Client: A glutamate sits on a strand of my target, a surface-adhesin protein E-like domain-containing protein from a Betaproteobacteria bacterium, in a site it shares with a methionine and several aromatic residues.

The target is: MRKLILLGLFAAMPVWADWSFIAKTEAFNLYGEANTKRKTGNTVRLWSMADYNAVQSIRLPPPLLWTNYQSMRELKEFDCATRQHRSVKTLLFAGRLAKGEPLYGFESAGAFAPVAAAPLDEAQFQYACK

My starting nanobody is: QVQLQESGGGLVQAGGSLRLSCAASGGTLSNSTMGWFRQAPGKEREFVAASNPPIGSTYYADSVRGRFTISRDNAKNTVYLEMNSLKPEDTAVYYCAAAWPSLSGGTTPGEYQFWGQGTQVTVSS

Predicted complex (target, then binder):
């Protein structure tokens, strides 16, 4: 039983190792999870992971309150025909590289909005839609 | 339930300054994107400024760049808009908005889930 669980965990690691670099900021490196990319018509759904250089702090709802995290995964939808996007889900992780169980998750399926002309927004759109 | 309350609006002469505050309560958005929007009578709500801690960036509308500064005090769960060199065209109701953490810039109203009631800023010539 423990061997099968460990083998299952190791077999799953190559899937997450299929990360593609999207961009670097002063705060983090951003990767797309290529195997999660799903296209339906003009809409692309994609998980990305931000791996922070330093610990980040956020005040979460009770009982968590002030909580430290160092990586984040986000599920976004992109409308490639209209150049729009939205955040669907965000997960926060204590350590780097989104390892382990998430500390907290937000569901935020808001309306589609135009992709900003800022470098990070553009890089994400080009990765998702090209 | 997160609630946002703006304050600091008022009447000011052209060239003057105001500082708007937006206090959040009923939840925590200290590292969430916070933004300022404004709406003049008969116009659509337009983007003014945003602070996006997940990205580590701030954004400004071209019409206010160099004159307005967004800042935040996470300990007080508060965001500010410092407005300098005010013009009559800046007259509007100013709204504070907040979104869950995201890797988006936050320059459009549809990206925000929580909104304040607004504070009036009037700039006389």

Consultant: That glutamate is E74, numbering each chain sequentially rather than by an antibody scheme. All the structures and binding changes here are computed predictions, not experimental observations.

Client: In the binder's CDR3, P101 touches target F106 and makes a backbone hydrogen bond to T90, while L103 rests against target F28, A50, M72 and E74. What does P101F+L103F do?

Consultant: It gives a large predicted loss, and the mutant cannot be placed reliably. Two rings may overcrowd the loop, though neither swap can be blamed alone.

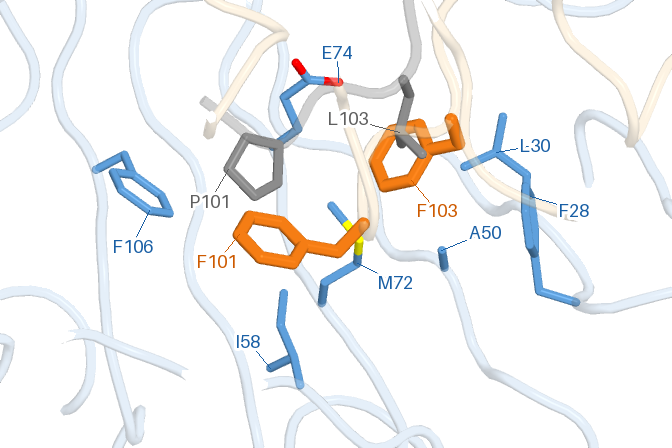
P101F+L103F near target F28, M72, E74 and F106, with old side chains gray, new ones orange and target residues blue. Throughout, dashed lines are the polar contacts of just the one model drawn; the description keeps to bonds found in a majority of the models.

Client: And S30M+P101V? Binder S30, in CDR1, touches target W66 and bonds to the R59 backbone.

Consultant: That is expected to hurt. Methionine keeps only W66, and valine trades target T90 and F106 for M72. The missing hydrogen bonds may be the cost.

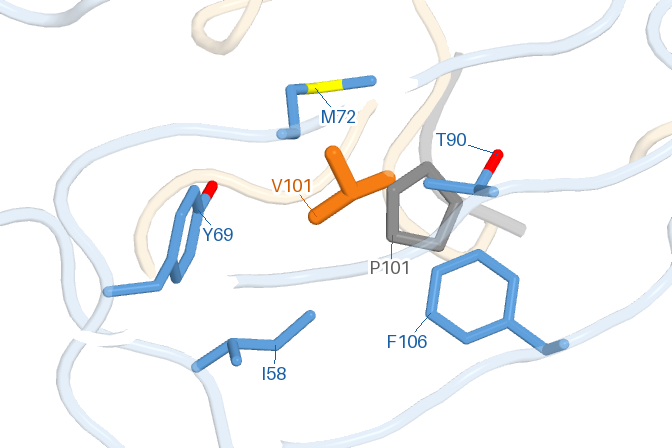
P101V with target M72, T90 and F106.

Client: What about P54L+A99R? Binder P54, in CDR2, bonds through its backbone to target Y52, and A99 has no steady partner.

Consultant: The pair is predicted to strengthen binding, and this mutant becomes the parent. Leucine keeps the bond and reaches target Y69 and M72, while arginine only grazes S87. Added hydrophobic contact is a plausible reason, though the leucine is not isolated.

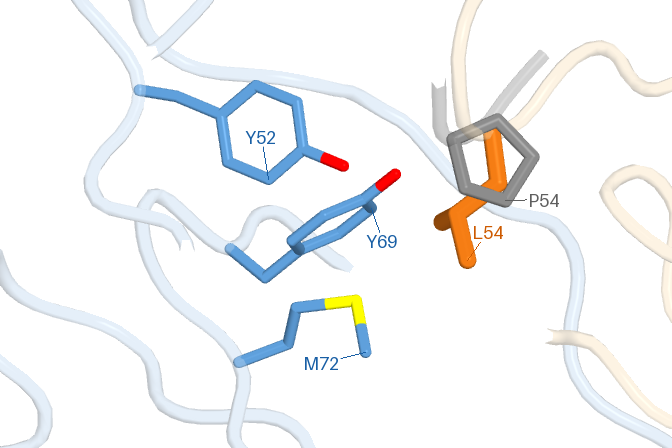
P54L with target Y52, Y69 and M72.

Client: Binder S102 hydrogen-bonds to target E74, and Q113 brushes target S108 and G110. How does S102R+Q113N fare?

Consultant: The predicted effect is strongly negative, with no dependable pose. Arginine complements glutamate in charge, but may be too long for the space serine occupies.

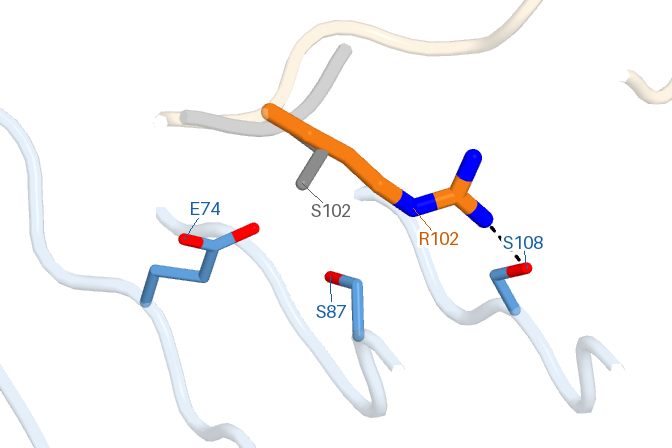
S102R with target E74, S87 and S108.

Client: L54P+L103F changes two binder leucines that both touch target M72. What happens?

Consultant: It is expected to reduce affinity. Phenylalanine finds room against target L30, S48, A50, M72 and E74, but proline gives up Y69, the Y52 bond and most contact with M72. The reversion may cost more than the ring offers.

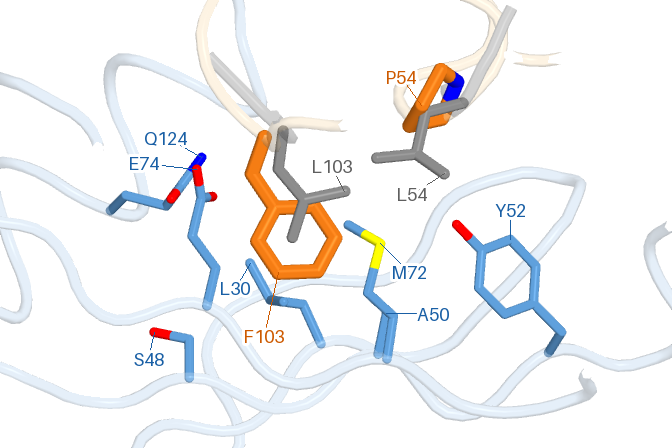
L54P+L103F with target L30, A50, Y52, M72 and E74.

Client: Binder Y59 lies against target A118, and S104 bonds to target K76. What of Y59N+S104G?

Consultant: That brings a large predicted loss. Asparagine has no lasting contact, and glycine lacks the hydroxyl for the K76 bond. Either could matter, and glycine may also loosen the loop.

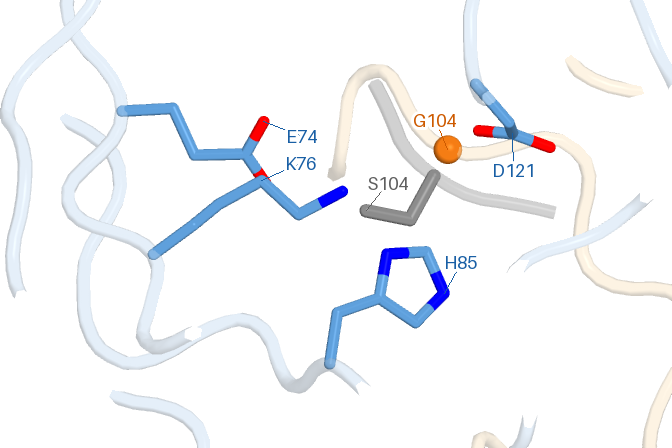
S104G with target K76 and D121.

Client: How about L29F+S102A, where the leucine touches target P61 and the serine bonds to E74?

Consultant: It is predicted to weaken binding greatly. Phenylalanine loses P61, and alanine hardly reaches E74. Alanine is too small to crowd anything, which suggests the serine hydroxyl itself matters, although the CDR1 swap may contribute.

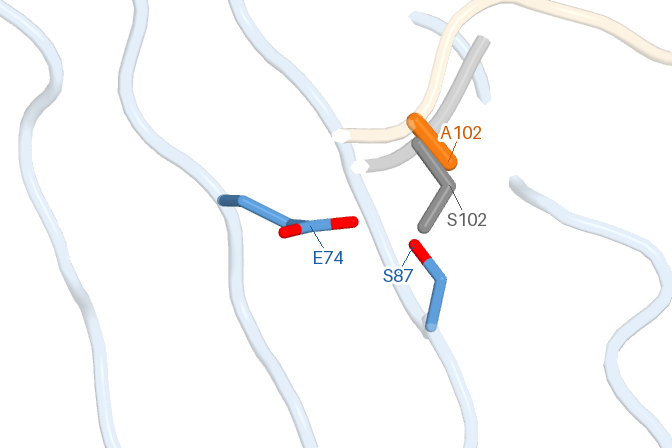
S102A with target E74 and S87.

Client: Binder S30 now touches target R59 as well as bonding to its backbone, and binder G110 skims target A111. What does S30W+G110T give?

Consultant: Predicted binding is about unchanged, so the parent stays. Tryptophan lies against R59 without the bond, and threonine makes only glancing contacts. A new bond from binder W100 to the target E107 backbone may compensate.

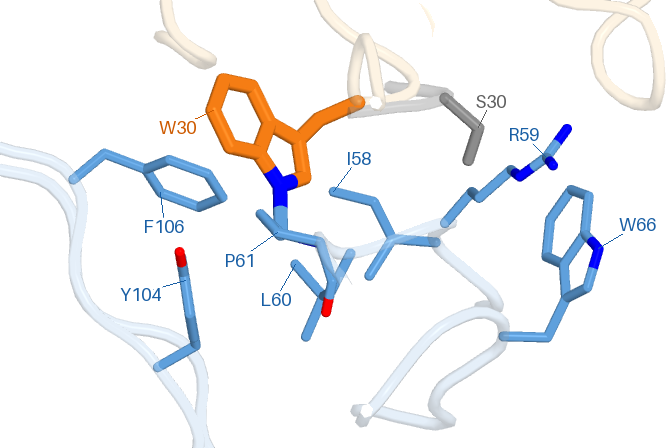
S30W with target I58, R59 and W66.

Client: And Y59F+E111D? Those binder residues touch target A118 and A113, respectively.

Consultant: The pair is expected to hurt badly. The nanobody shifts, both contacts go, and CDR1 loses several of its own. Although the swaps are conservative, the tyrosine's hydroxyl or the glutamate's reach may help set the binding orientation.

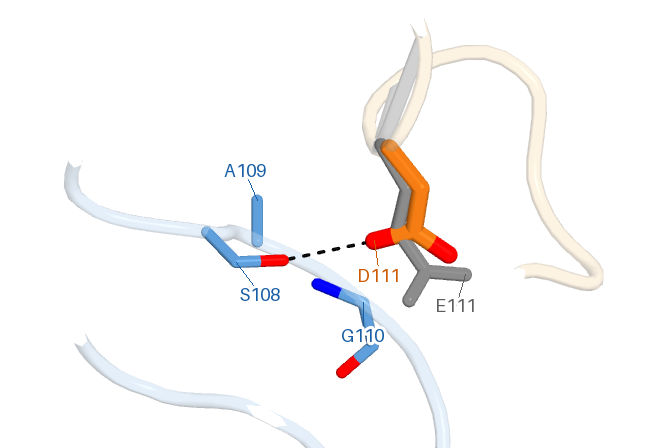
E111D with target S108, A109 and G110, the old binder overlaid on the new pose.

Client: What about S30P+T108S? Binder S30 holds target R59, and T108 meets target A113 and P114.

Consultant: This is a predicted gain, and both swaps pass into the new parent. Proline settles against target I58 and F106, while the new serine keeps only faint contact. Proline may suit that nonpolar patch and stiffen CDR1, but its share cannot be separated out.

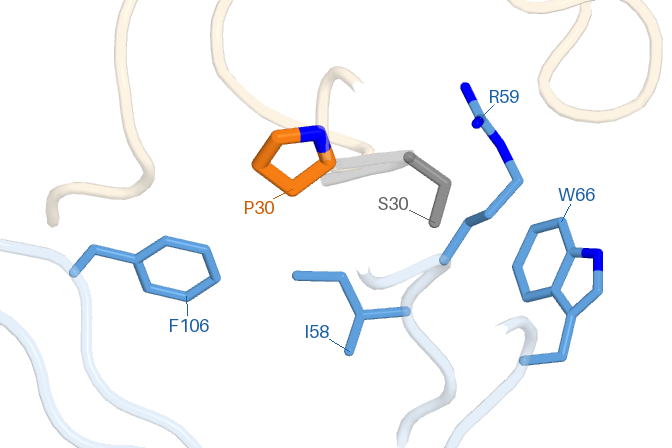
S30P with target I58, R59 and F106.

Client: Binder S102 and the L103 backbone both bond to target E74, with the leucine against target F28 and M72. What does S102N+L103R do?

Consultant: It is expected to reduce affinity sharply, and no trustworthy pose emerges. Arginine probably brings charge into a largely hydrophobic spot, and asparagine may not reproduce serine's bonding geometry.

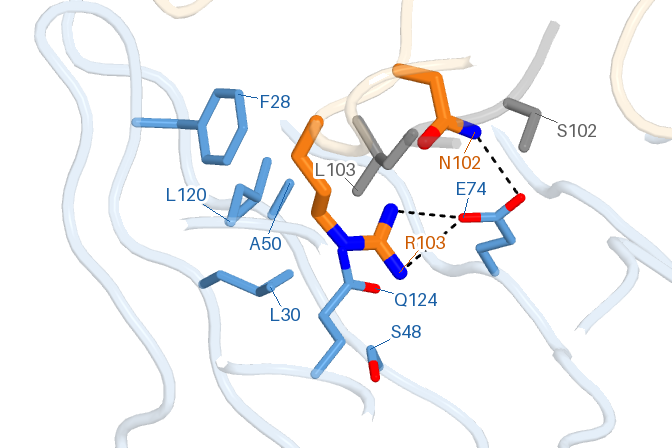
S102N+L103R with target F28, A50 and E74.

Client: Binder P30 touches target I58 and F106, and the G105 backbone bonds to target D121. How does P30I+G105I compare?

Consultant: The predicted effect is roughly neutral, and the parent is kept. Binder I30 moves to target R59 and W66, while I105 keeps the bond and adds side-chain contact with D121. Binder L54 loses target M72, so gains and losses may cancel.

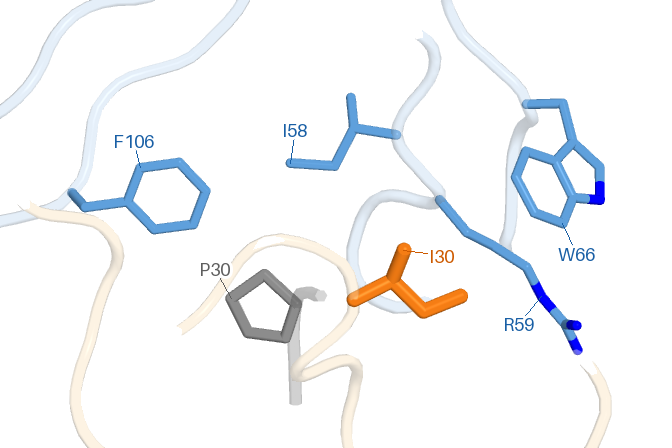
P30I with target I58, R59, W66 and F106.

Client: And T28V+T107W? Binder T28 rests on target P61, and T107 just reaches target A116.

Consultant: Little change is predicted, so neither is carried forward. Tryptophan covers target A116 and A118, but binder Y59 loses A118. Likewise, binder L29 takes over P61 as valine leaves it. Contacts seem mostly to change hands.

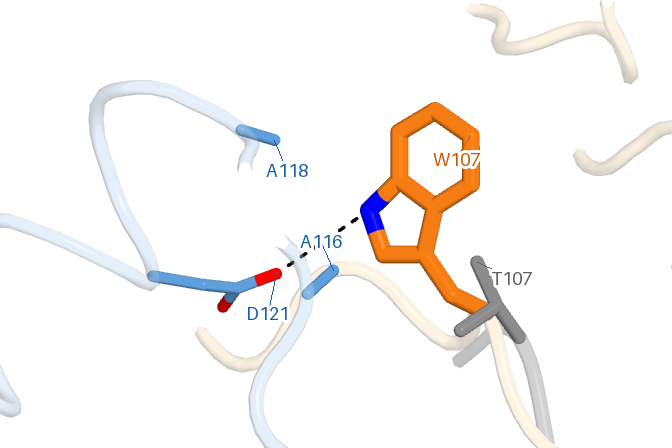
T107W with target A116, A118 and D121.

Client: What of P30F+R99N, with the proline on target I58 and F106 and the arginine grazing S87?

Consultant: It is predicted to weaken binding. Phenylalanine lies against target R59 instead, and asparagine only brushes target S108. Isoleucine also leaves that patch, without a net loss, so the contacts do not fully explain this.

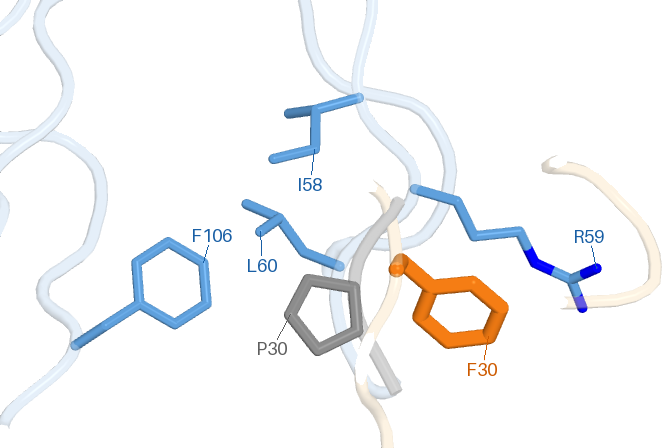
P30F with target I58, R59 and F106.

Client: Y59R+S102L replaces the binder's partners for target A118 and E74. What is the prediction?

Consultant: A large predicted loss, with no convincing placement of the nanobody. Leucine's side chain cannot hydrogen-bond to glutamate, and arginine may be a poor substitute for a ring against alanine.

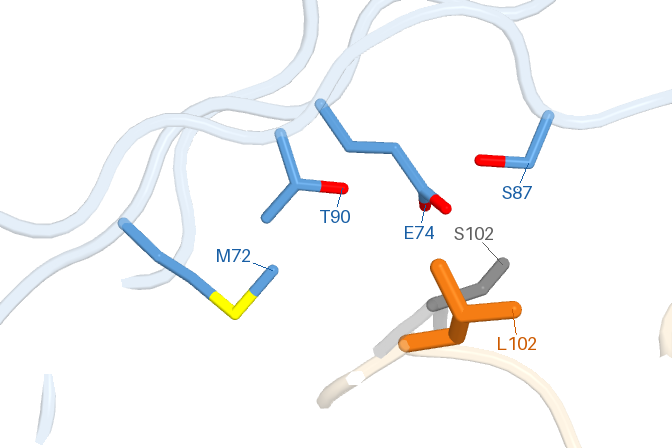
S102L with target M72, E74 and S87.

Client: How about W100G+S102R? Binder W100 leans on target F106, and S102 has its E74 bond.

Consultant: The predicted effect is heavily negative. Glycine loses F106, and arginine lies against target S87 rather than pairing with E74. The bond from binder S104 to target K76 also goes, suggesting that the disturbance spreads along CDR3.

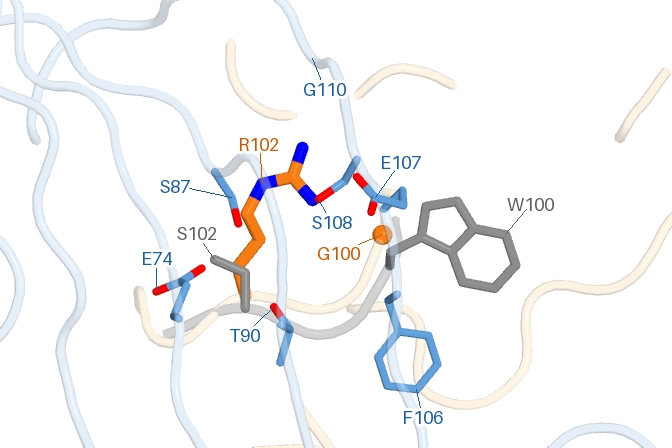
W100G+S102R with target E74, S87 and F106.

Client: And P30V+S102Y, changing the residues that meet target I58, F106 and E74?

Consultant: That is expected to hurt severely. Valine moves to target R59, and tyrosine bonds to target S108 instead of E74. CDR3 also loses its bonds to target T90 and K76, probably because the ring displaces the loop.

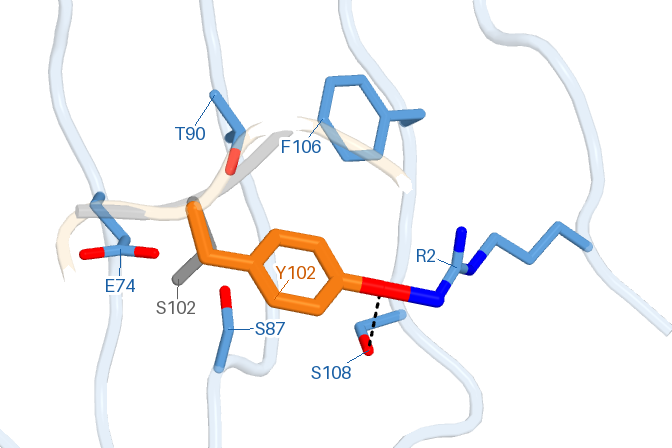
S102Y with target E74, S87, T90 and S108.

Client: What does L29I+P30V do? Binder L29 scarcely meets target R59, and P30 sits on target I58 and F106.

Consultant: It is expected to reduce affinity. Isoleucine has no stable contact, and valine again trades the patch for R59. Losing proline's fit or rigidity may matter, although the neutral P30I+G105I mutant suggests any such cost can be offset.

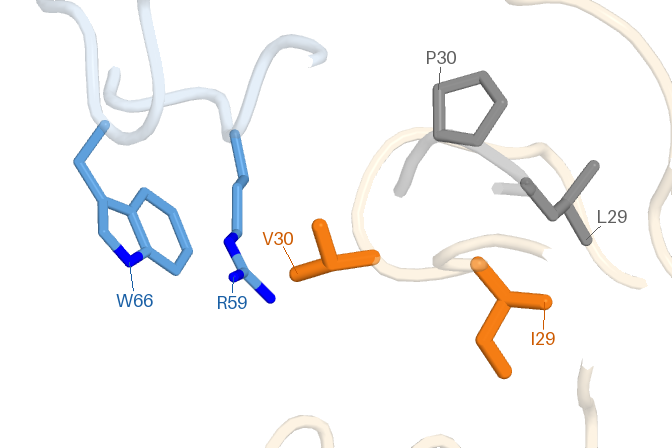
L29I+P30V with target R59 and W66, the old binder overlaid on the new pose.

Client: Which design comes out best?

Consultant: The parent carrying S30P+P54L+A99R+T108S. Together these swaps are expected to enhance affinity greatly over the start, with moderate confidence in the modelled interface.

Its sequence is: QVQLQESGGGLVQAGGSLRLSCAASGGTLPNSTMGWFRQAPGKEREFVAASNPLIGSTYYADSVRGRFTISRDNAKNTVYLEMNSLKPEDTAVYYCAARWPSLSGGTSPGEYQFWGQGTQVTVSS

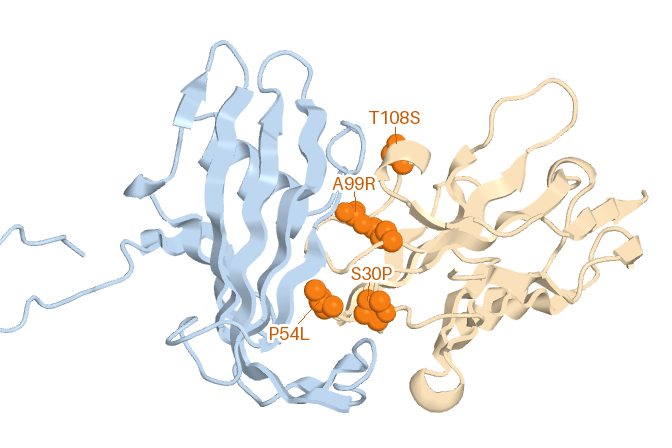
The whole final complex, target pale blue and binder pale orange, with side chains that differ from the start as orange spheres.

Client: So what does this target want from a binder?

Consultant: The predictions favor a CDR3 that places small polar side chains among hydrophobic ones. Binder S102 and S104 offer hydroxyls to target E74 and K76, while the loop's backbone bonds to target T90, E74 and D121. Around them, binder W100 and P101 cover target F106, and L103 covers target F28 and M72.

Outside that loop, they favor leucine at binder position 54 against target M72, and proline at 30 against target I58 and F106. They also favor keeping binder Y59 and E111, the latter now bonded to target H85. Binder positions 105 and 107 appear to accept bulk without clear benefit.

The swaps all come in pairs, so individual assignments remain inferences. The most consistent warning is against replacing binder S102, since every mutant that does so, whether with a smaller, larger or charged residue, carries a large predicted loss. The predictions also discourage replacing binder P101, putting a ring or a positive charge at 103, and stripping the side chains from 100 or 104.